Designing a minibinder against a Rhodospirillales thioredoxin family protein

A tryptophan in a loop, just ahead of the target's Cys-X-X-Cys motif, was the most distinctive residue of the site. The target was a thioredoxin family protein from Rhodospirillales, possibly a single domain of it, and the binder was a helical miniprotein of 77 residues. All structures and binding outcomes here came from a prediction model, and none was measured experimentally.

Target sequence: GGGSAAGSQAAPRAAPASSAPAGAAETTPWEPYSRQKFEALRAEGRPVFLNFTAAWCITCLVNEQVALNRPDVAAAFRTGDVTYLKGDWTNQDAEITAKLEEFGRSGVPLYVFYPAGRDSQPVVLPQLLTVDIVLGGIGAG

Starting binder: DEEEEEDDEDDEEVEKEVKKEIRKSMRKLYEENYPDDDDVLSDEVIEKNVEKIYRAMLKLGLKSLKEMKEFIKKNIQ

Predicted starting complex, target first:
Amino acid sequence: GGGSAAGSQAAPRAAPASSAPAGAAETTPWEPYSRQKFEALRAEGRPVFLNFTAAWCITCLVNEQVALNRPDVAAAFRTGDVTYLKGDWTNQDAEITAKLEEFGRSGVPLYVFYPAGRDSQPVVLPQLLTVDIVLGGIGAG
Amino acid sequence: DEEEEEDDEDDEEVEKEVKKEIRKSMRKLYEENYPDDDDVLSDEVIEKNVEKIYRAMLKLGLKSLKEMKEFIKKNIQ
């Protein structure tokens, strides 16, 4: 991975990010969650990692720093062709609220991995993440 | 009488106390659960996120210390 590993806050997977903004913290590429985008990926049988988070969420921000934004996770998502969708629940968006309720949750964080396959069963990860937990959850570890 | 007048005069105090609570919670969570991670959650990163969290709570309309502390507890646990 060359010097262009760092992305912007909303870094699309296709965007060739400039290398300059990386600092020490790299960002695992992600796309915004929407019901339509999620359902399309599921219909294609694509593996999907959902991260439901909020700007006010202490645990969520720690998990991004200690696990989700680490190079090992970014590499595993890339190798597995995992589409990483981040749902921003800062304003308690109705689509995200509905998805949280599907998993019996009324808040964030929520981390869900859907393996490849249109009918694959979701894997719900713990609310406290490590790199190993994420890698194991997606079957890379 | 009408409402809790303390809320207006306590804005700076509420901010200070809420940020202190956020900082304490973030540091405790990190130190207790990630003892092998050096410098990932530096003081600079912590302070940046403390400010971000507090301002996000204000945008939700939370104002009192009690409301904000309850919100933090509900949404961390």

Beyond that tryptophan, Trp56, the target offered a helical stretch bearing Ile58, Thr59, Leu61, Val62, Asn63, Gln65 and Val66, and a nearby loop with Leu128, Leu129 and Thr130. Each design was made from the best one so far, called the working design, and compared with it.

Design 1. S25K replaced a serine in the binder's first helix that grazed target Ile58. Carrying S25K, the binder formed a predicted interaction that matched that of the working design. Lysine also just brushed Ile58, and binder Tyr34 lost contact with target Thr130. The position seemed too peripheral to matter, and the edit was not kept.

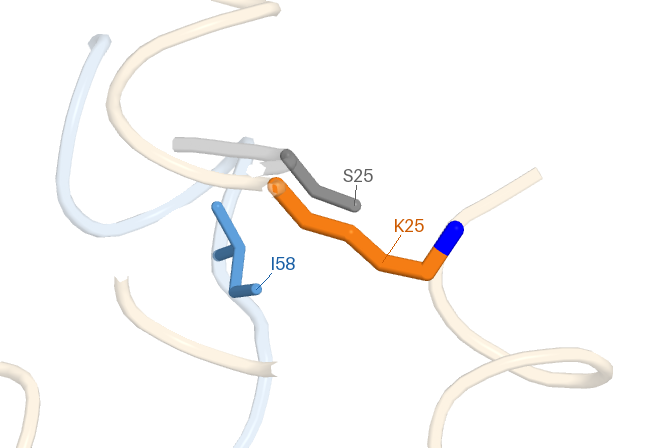
S25K beside target Ile58, with the old side chain in gray, the new one in orange and target residues in blue. These views use one predicted model apiece and draw its polar contacts as dashes; the text counts only contacts that most of the models share.

Design 2. L29I, Y34N, V40T and I53F came together. On the target, Leu29 had touched Thr59, Val62 and Leu128; Val40 had touched Gln65 and Val66; and Ile53 had touched Trp56, Ile58 and Leu61. Tyr34 had lain against Val62, Val66, Leu129 and Thr130, hydrogen bonding to Asn63 and the Leu129 backbone. The set was predicted to reduce affinity sharply. The model could not place the binder reliably, so the loss could not be traced to one edit, and all were dropped.

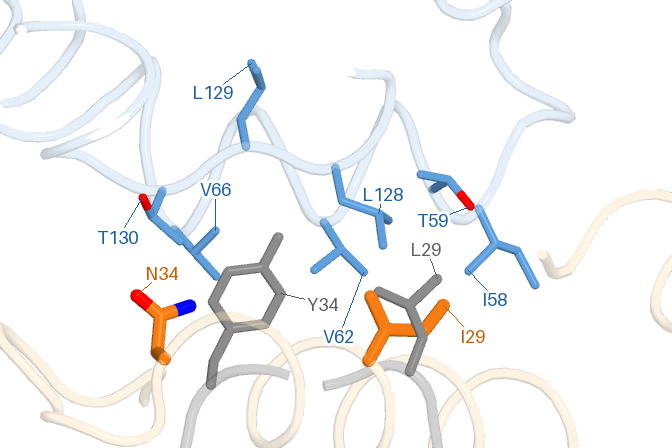
Y34N and L29I with target Ile58, Thr59, Val62, Val66, Leu128, Leu129 and Thr130.

Design 3. M26T changed a first-helix methionine that rested against target Ile58. The variant was expected to bind more avidly than the working design, and took its place. Threonine made only light contact with target Ile58 and Val62, while binder Lys52 gained target Leu61. A shorter side chain may have let the helices settle more comfortably against the target.

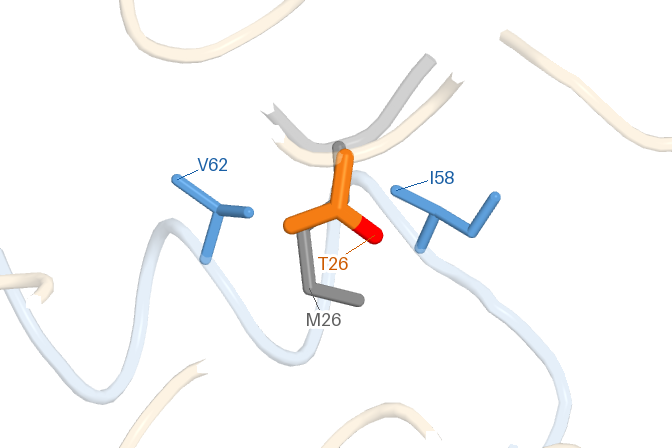
M26T with target Ile58 and Val62.

Design 4. E5D shortened a glutamate near the binder's N terminus that had no lasting contact with the target. With E5D, the modelled interaction was about as strong as before. Aspartate kept the charge and also stayed clear of the target. The edit was not kept.

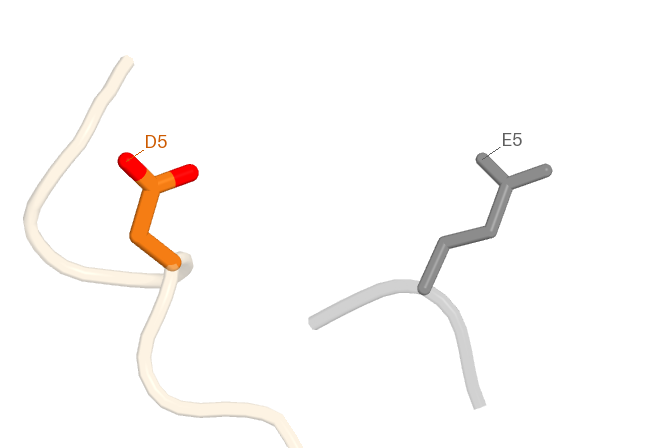
E5D, with the old binder laid onto the new pose and no target residue near enough to draw.

Design 5. L29F enlarged the first-helix leucine that sat against target Thr59, Val62 and Leu128. The prediction classed the edit as affinity-reducing, and it was dropped. Phenylalanine touched the same residues, so the contacts did not explain the loss. The rigid ring may have fitted less well in these surroundings.

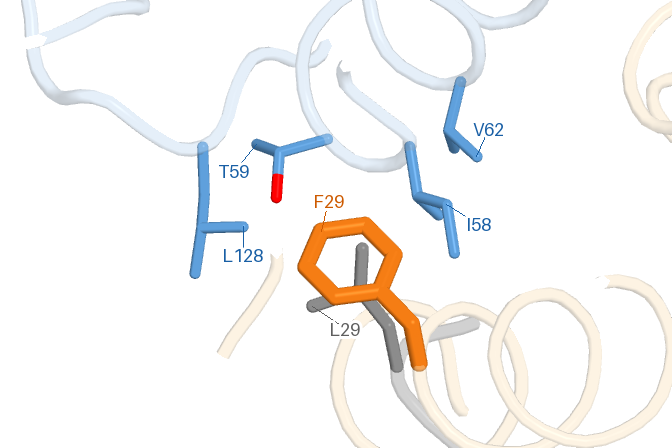
L29F with target Ile58, Thr59, Val62 and Leu128.

Design 6. L29F was combined with D37Y, N49F and I76M. Leu29 had its contacts as above, loop residues Asp37 and Ile76 had grazed target Val66 and Ile58 respectively, and second-helix Asn49 had touched target Leu61. This variant was predicted to bind more avidly, and became the working design with all four edits. On the target, Phe29 now also reached Ile58, Tyr37 leaned on Val66, Phe49 spanned Leu61, Val62 and Gln65, and Met76 met Trp56 and Ile58. Binder Val40 gained a backbone hydrogen bond to target Gln65, and binder Thr26 settled against Ile58, while binder Tyr30 and Ile53 lost target Val66 and Ile58 respectively. Larger nonpolar side chains probably covered the hydrophobic helix better. No edit could be credited alone, and Phe29 had been unfavorable by itself.

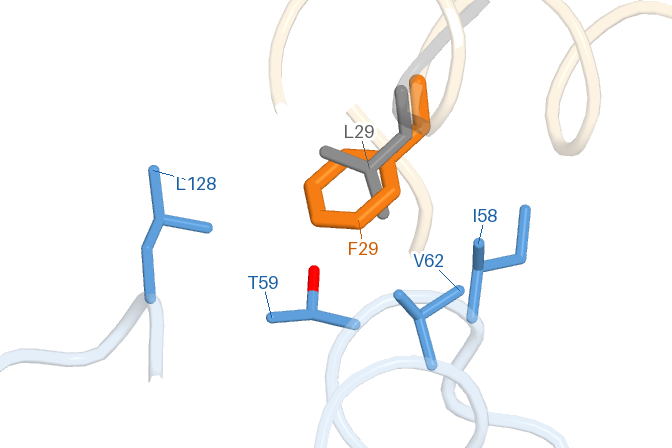
L29F, as part of the combined edits, with target Ile58, Thr59, Val62 and Leu128.

Design 7. Y34L replaced the loop tyrosine that lay against target Val62, Val66 and Leu129 and hydrogen bonded to Asn63 and the Leu129 backbone. Carrying Y34L, the binder formed a much weaker predicted interaction, and tyrosine stayed. Leucine touched only target Val66 and Leu128. Lacking the ring's reach and its hydroxyl, it apparently could not bridge the target's helix and loop in the same way.

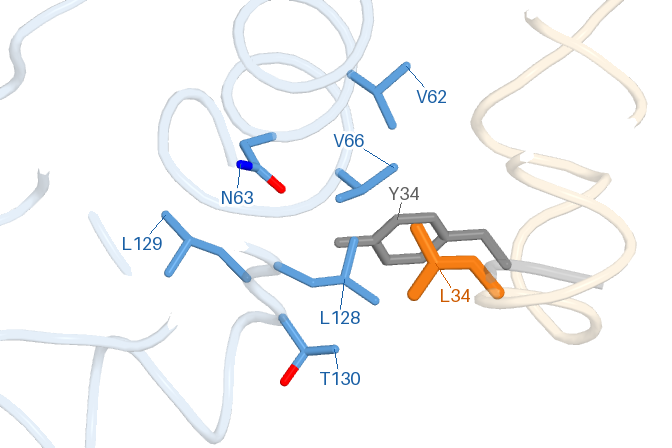
Y34L with target Val62, Asn63, Val66, Leu128, Leu129 and Thr130.

Design 8. Y34M put methionine in place of the same tyrosine, with its ring contacts and hydrogen bonds. The edit was computed to be affinity-reducing, though less severely than leucine, and was dropped. Methionine reached target Val62 and Leu128 but restored neither hydrogen bond. Together, these designs suggested that hydrophobic bulk alone was insufficient here.

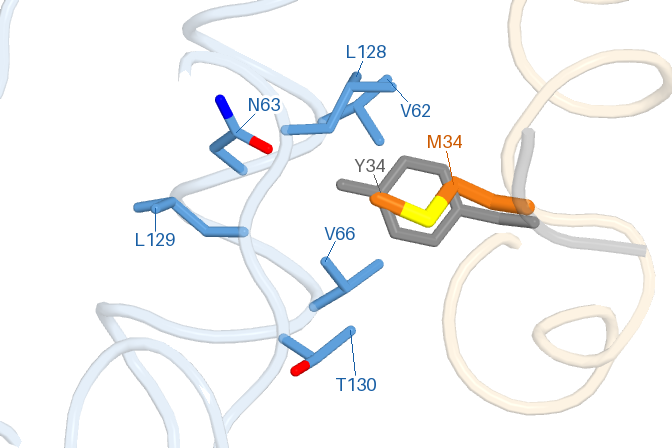
Y34M with target Val62, Asn63, Val66, Leu128, Leu129 and Thr130.

Design 9. L41T, K52I, L60T and N75V were made together. On the target, Leu41 had touched Val62, Gln65 and Val66, Lys52 had touched Ala55 and Leu61, Leu60 had touched Asn91, and Asn75 had touched Trp56. The variant was expected to bind far less avidly and was discarded. No dependable pose emerged. Every new residue was beta-branched, which tends to destabilize helices, and the threonines removed nonpolar surface, but the cause was not isolated.

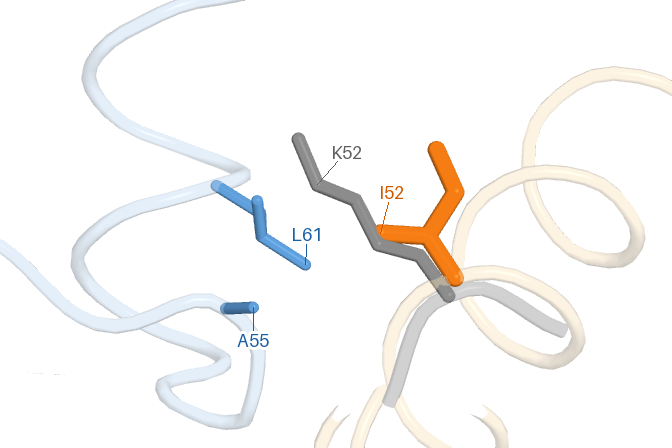
K52I with target Ala55 and Leu61, the variant laid onto the earlier design's pose.

Design 10. E6D altered another N-terminal glutamate that made no steady contact. The resulting predicted interaction matched that of the working design. Aspartate likewise stayed off the target, suggesting that this acidic tail lay outside the interface. The edit was not kept.

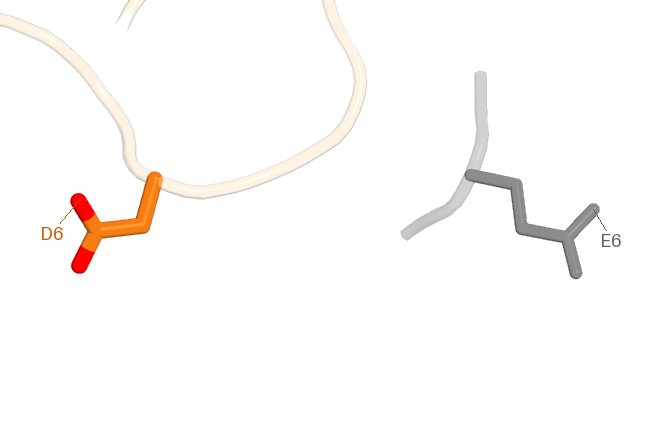
E6D, with the old binder laid onto the new pose and no target residue close enough to show.

Design 11. S64T added a methyl group to a binder loop serine that did not engage the target. The model rated it affinity-neutral. Threonine found no partner either, as suited a position away from the site, and serine stayed.

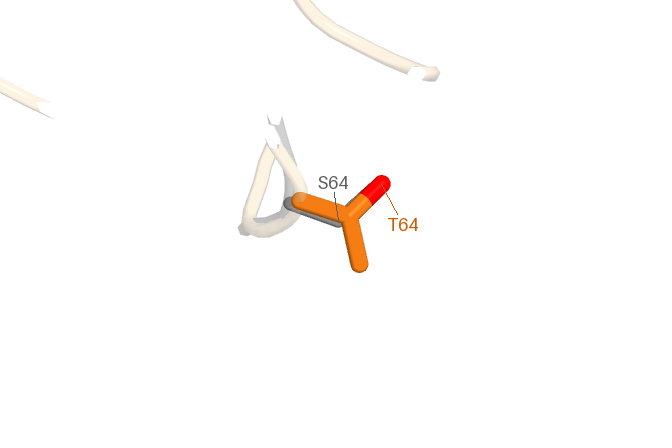
S64T, with no target residue within drawing distance.

Design 12. V40I lengthened the loop valine that touched target Gln65 and Val66 and hydrogen bonded to Gln65 through its backbone. The variant was predicted to bind about as well as the working design. Isoleucine kept both side-chain contacts and reached target Arg70, but the hydrogen bond disappeared. Gain and loss may have cancelled, and valine stayed.

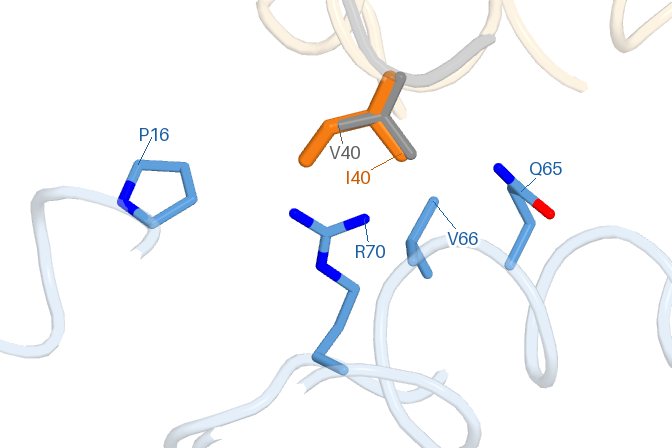
V40I with target Pro16, Gln65, Val66 and Arg70.

Design 13. N33V replaced an asparagine at the end of the first helix that touched target Leu128. With N33V, the computed interaction was weaker, and the edit was dropped. Valine still touched Leu128, so the contacts offered no explanation. Asparagine may better suit the backbone shape where a helix ends.

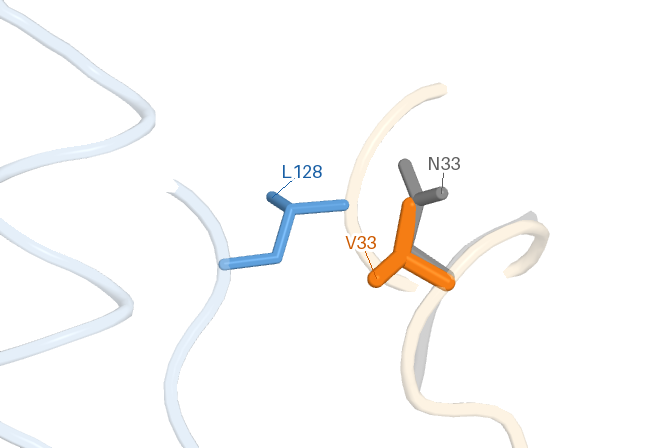
N33V with target Leu128, the old binder laid onto the new pose.

Design 14. T26I, Y37H, V40P and M76E came together. On the target, Thr26 had touched Ile58, Tyr37 had touched Val66, Val40 had held Gln65 and Val66, and Met76 had touched Trp56 and Ile58. The set was predicted to be affinity-neutral and was not kept. Ile26 retained Ile58, His37 only brushed Val66, and Pro40 made no lasting contact. Glu76 touched target Cys57 and hydrogen bonded to the side chain and backbone of Thr59, while binder Asp39 formed a salt bridge with target Arg70. Binder Leu41 lost target Val62 and Val66, and binder Leu60 lost target Asn91. New polar contacts seemed to offset the lost packing.

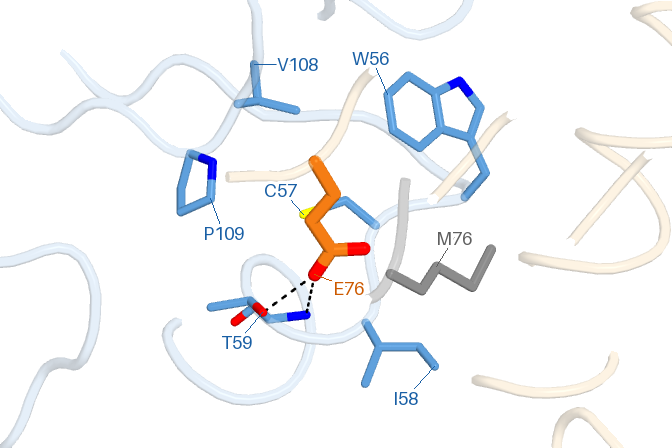
M76E with target Trp56, Cys57, Ile58, Thr59, Val108 and Pro109, the old binder laid onto the new pose.

Design 15. D11S, S42T, F49Y and S64T were combined. Of the old residues, only Phe49 had engaged the target, at Leu61, Val62 and Gln65. The variant was expected to bind far less avidly and was discarded. Tyr49 kept Leu61 and Val62 and hydrogen bonded to the Leu61 backbone, but lost Gln65, and binder Val40 lost its hydrogen bond to Gln65. The other new residues stayed off the target. A hydroxyl disturbing a nonpolar fit was a plausible cause, though F49Y was not tested alone.

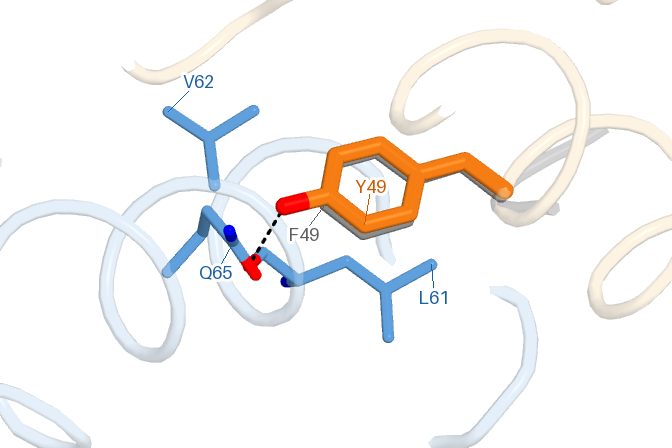
F49Y with target Leu61, Val62 and Gln65.

Design 16. S25K, E31D, V40I and R55N were made together. Ser25 had grazed target Ile58, Val40 had held target Gln65 and Val66, and Glu31 and Arg55 had no steady partners. Carrying these edits, the binder formed a predicted interaction on a par with the working design, which stayed unchanged. Lys25 brushed Ile58, Ile40 again traded its hydrogen bond for target Arg70, and the others remained uninvolved, consistent with the earlier single edits.

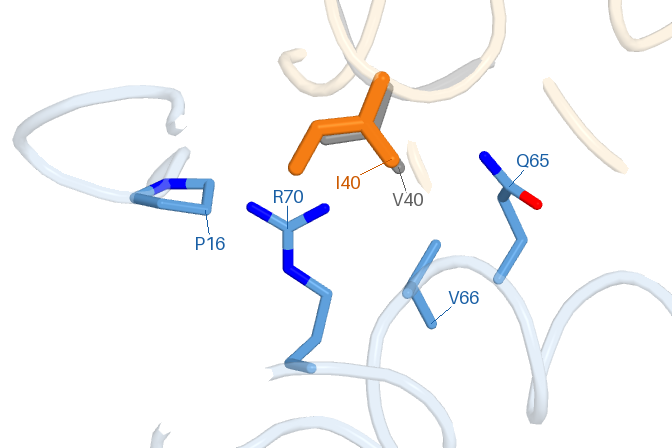
V40I with target Pro16, Gln65, Val66 and Arg70, the old binder laid onto the new pose.

The best overall was design 6, which carried M26T, L29F, D37Y, N49F and I76M. It was predicted to bind far better than the starting binder, with a confidently modelled interface.

Final binder: DEEEEEDDEDDEEVEKEVKKEIRKSTRKFYEENYPDYDDVLSDEVIEKFVEKIYRAMLKLGLKSLKEMKEFIKKNMQ

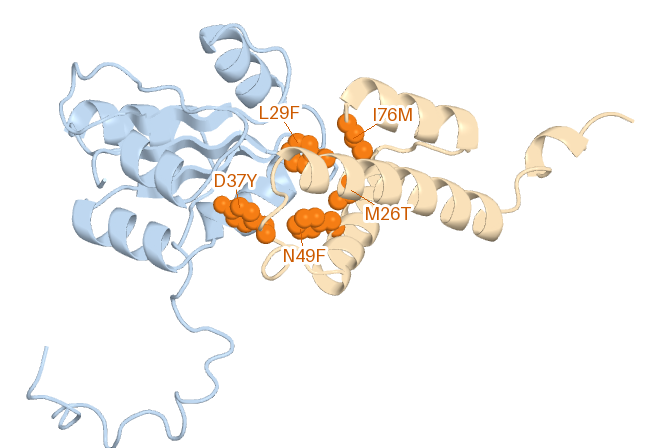
The final complex, with the target in pale blue, the binder in pale orange and side chains that differ from the start as orange spheres.

The predictions favored broad nonpolar coverage of the target helix from Ile58 to Val66, anchored by binder Tyr34, whose ring and hydrogen bonds linked that helix to the Leu129 loop. They preferred threonine to methionine at binder position 26 and asparagine to valine at 33. Phe29, Tyr37, Phe49 and Met76 were favored as a group. Binder Leu41 covered target Val62 to Val66, while binder Ile53, Ala56, Phe71, Asn75 and Met76 surrounded target Trp56. Position 40 accepted valine or isoleucine, and positions 5, 6, 25 and 64 tolerated the edits tried. The predictions argued against aliphatic replacements for Tyr34, against Phe29 without its accompanying edits and, less certainly, against a hydroxyl at 49 or several beta-branched replacements at the interface at once.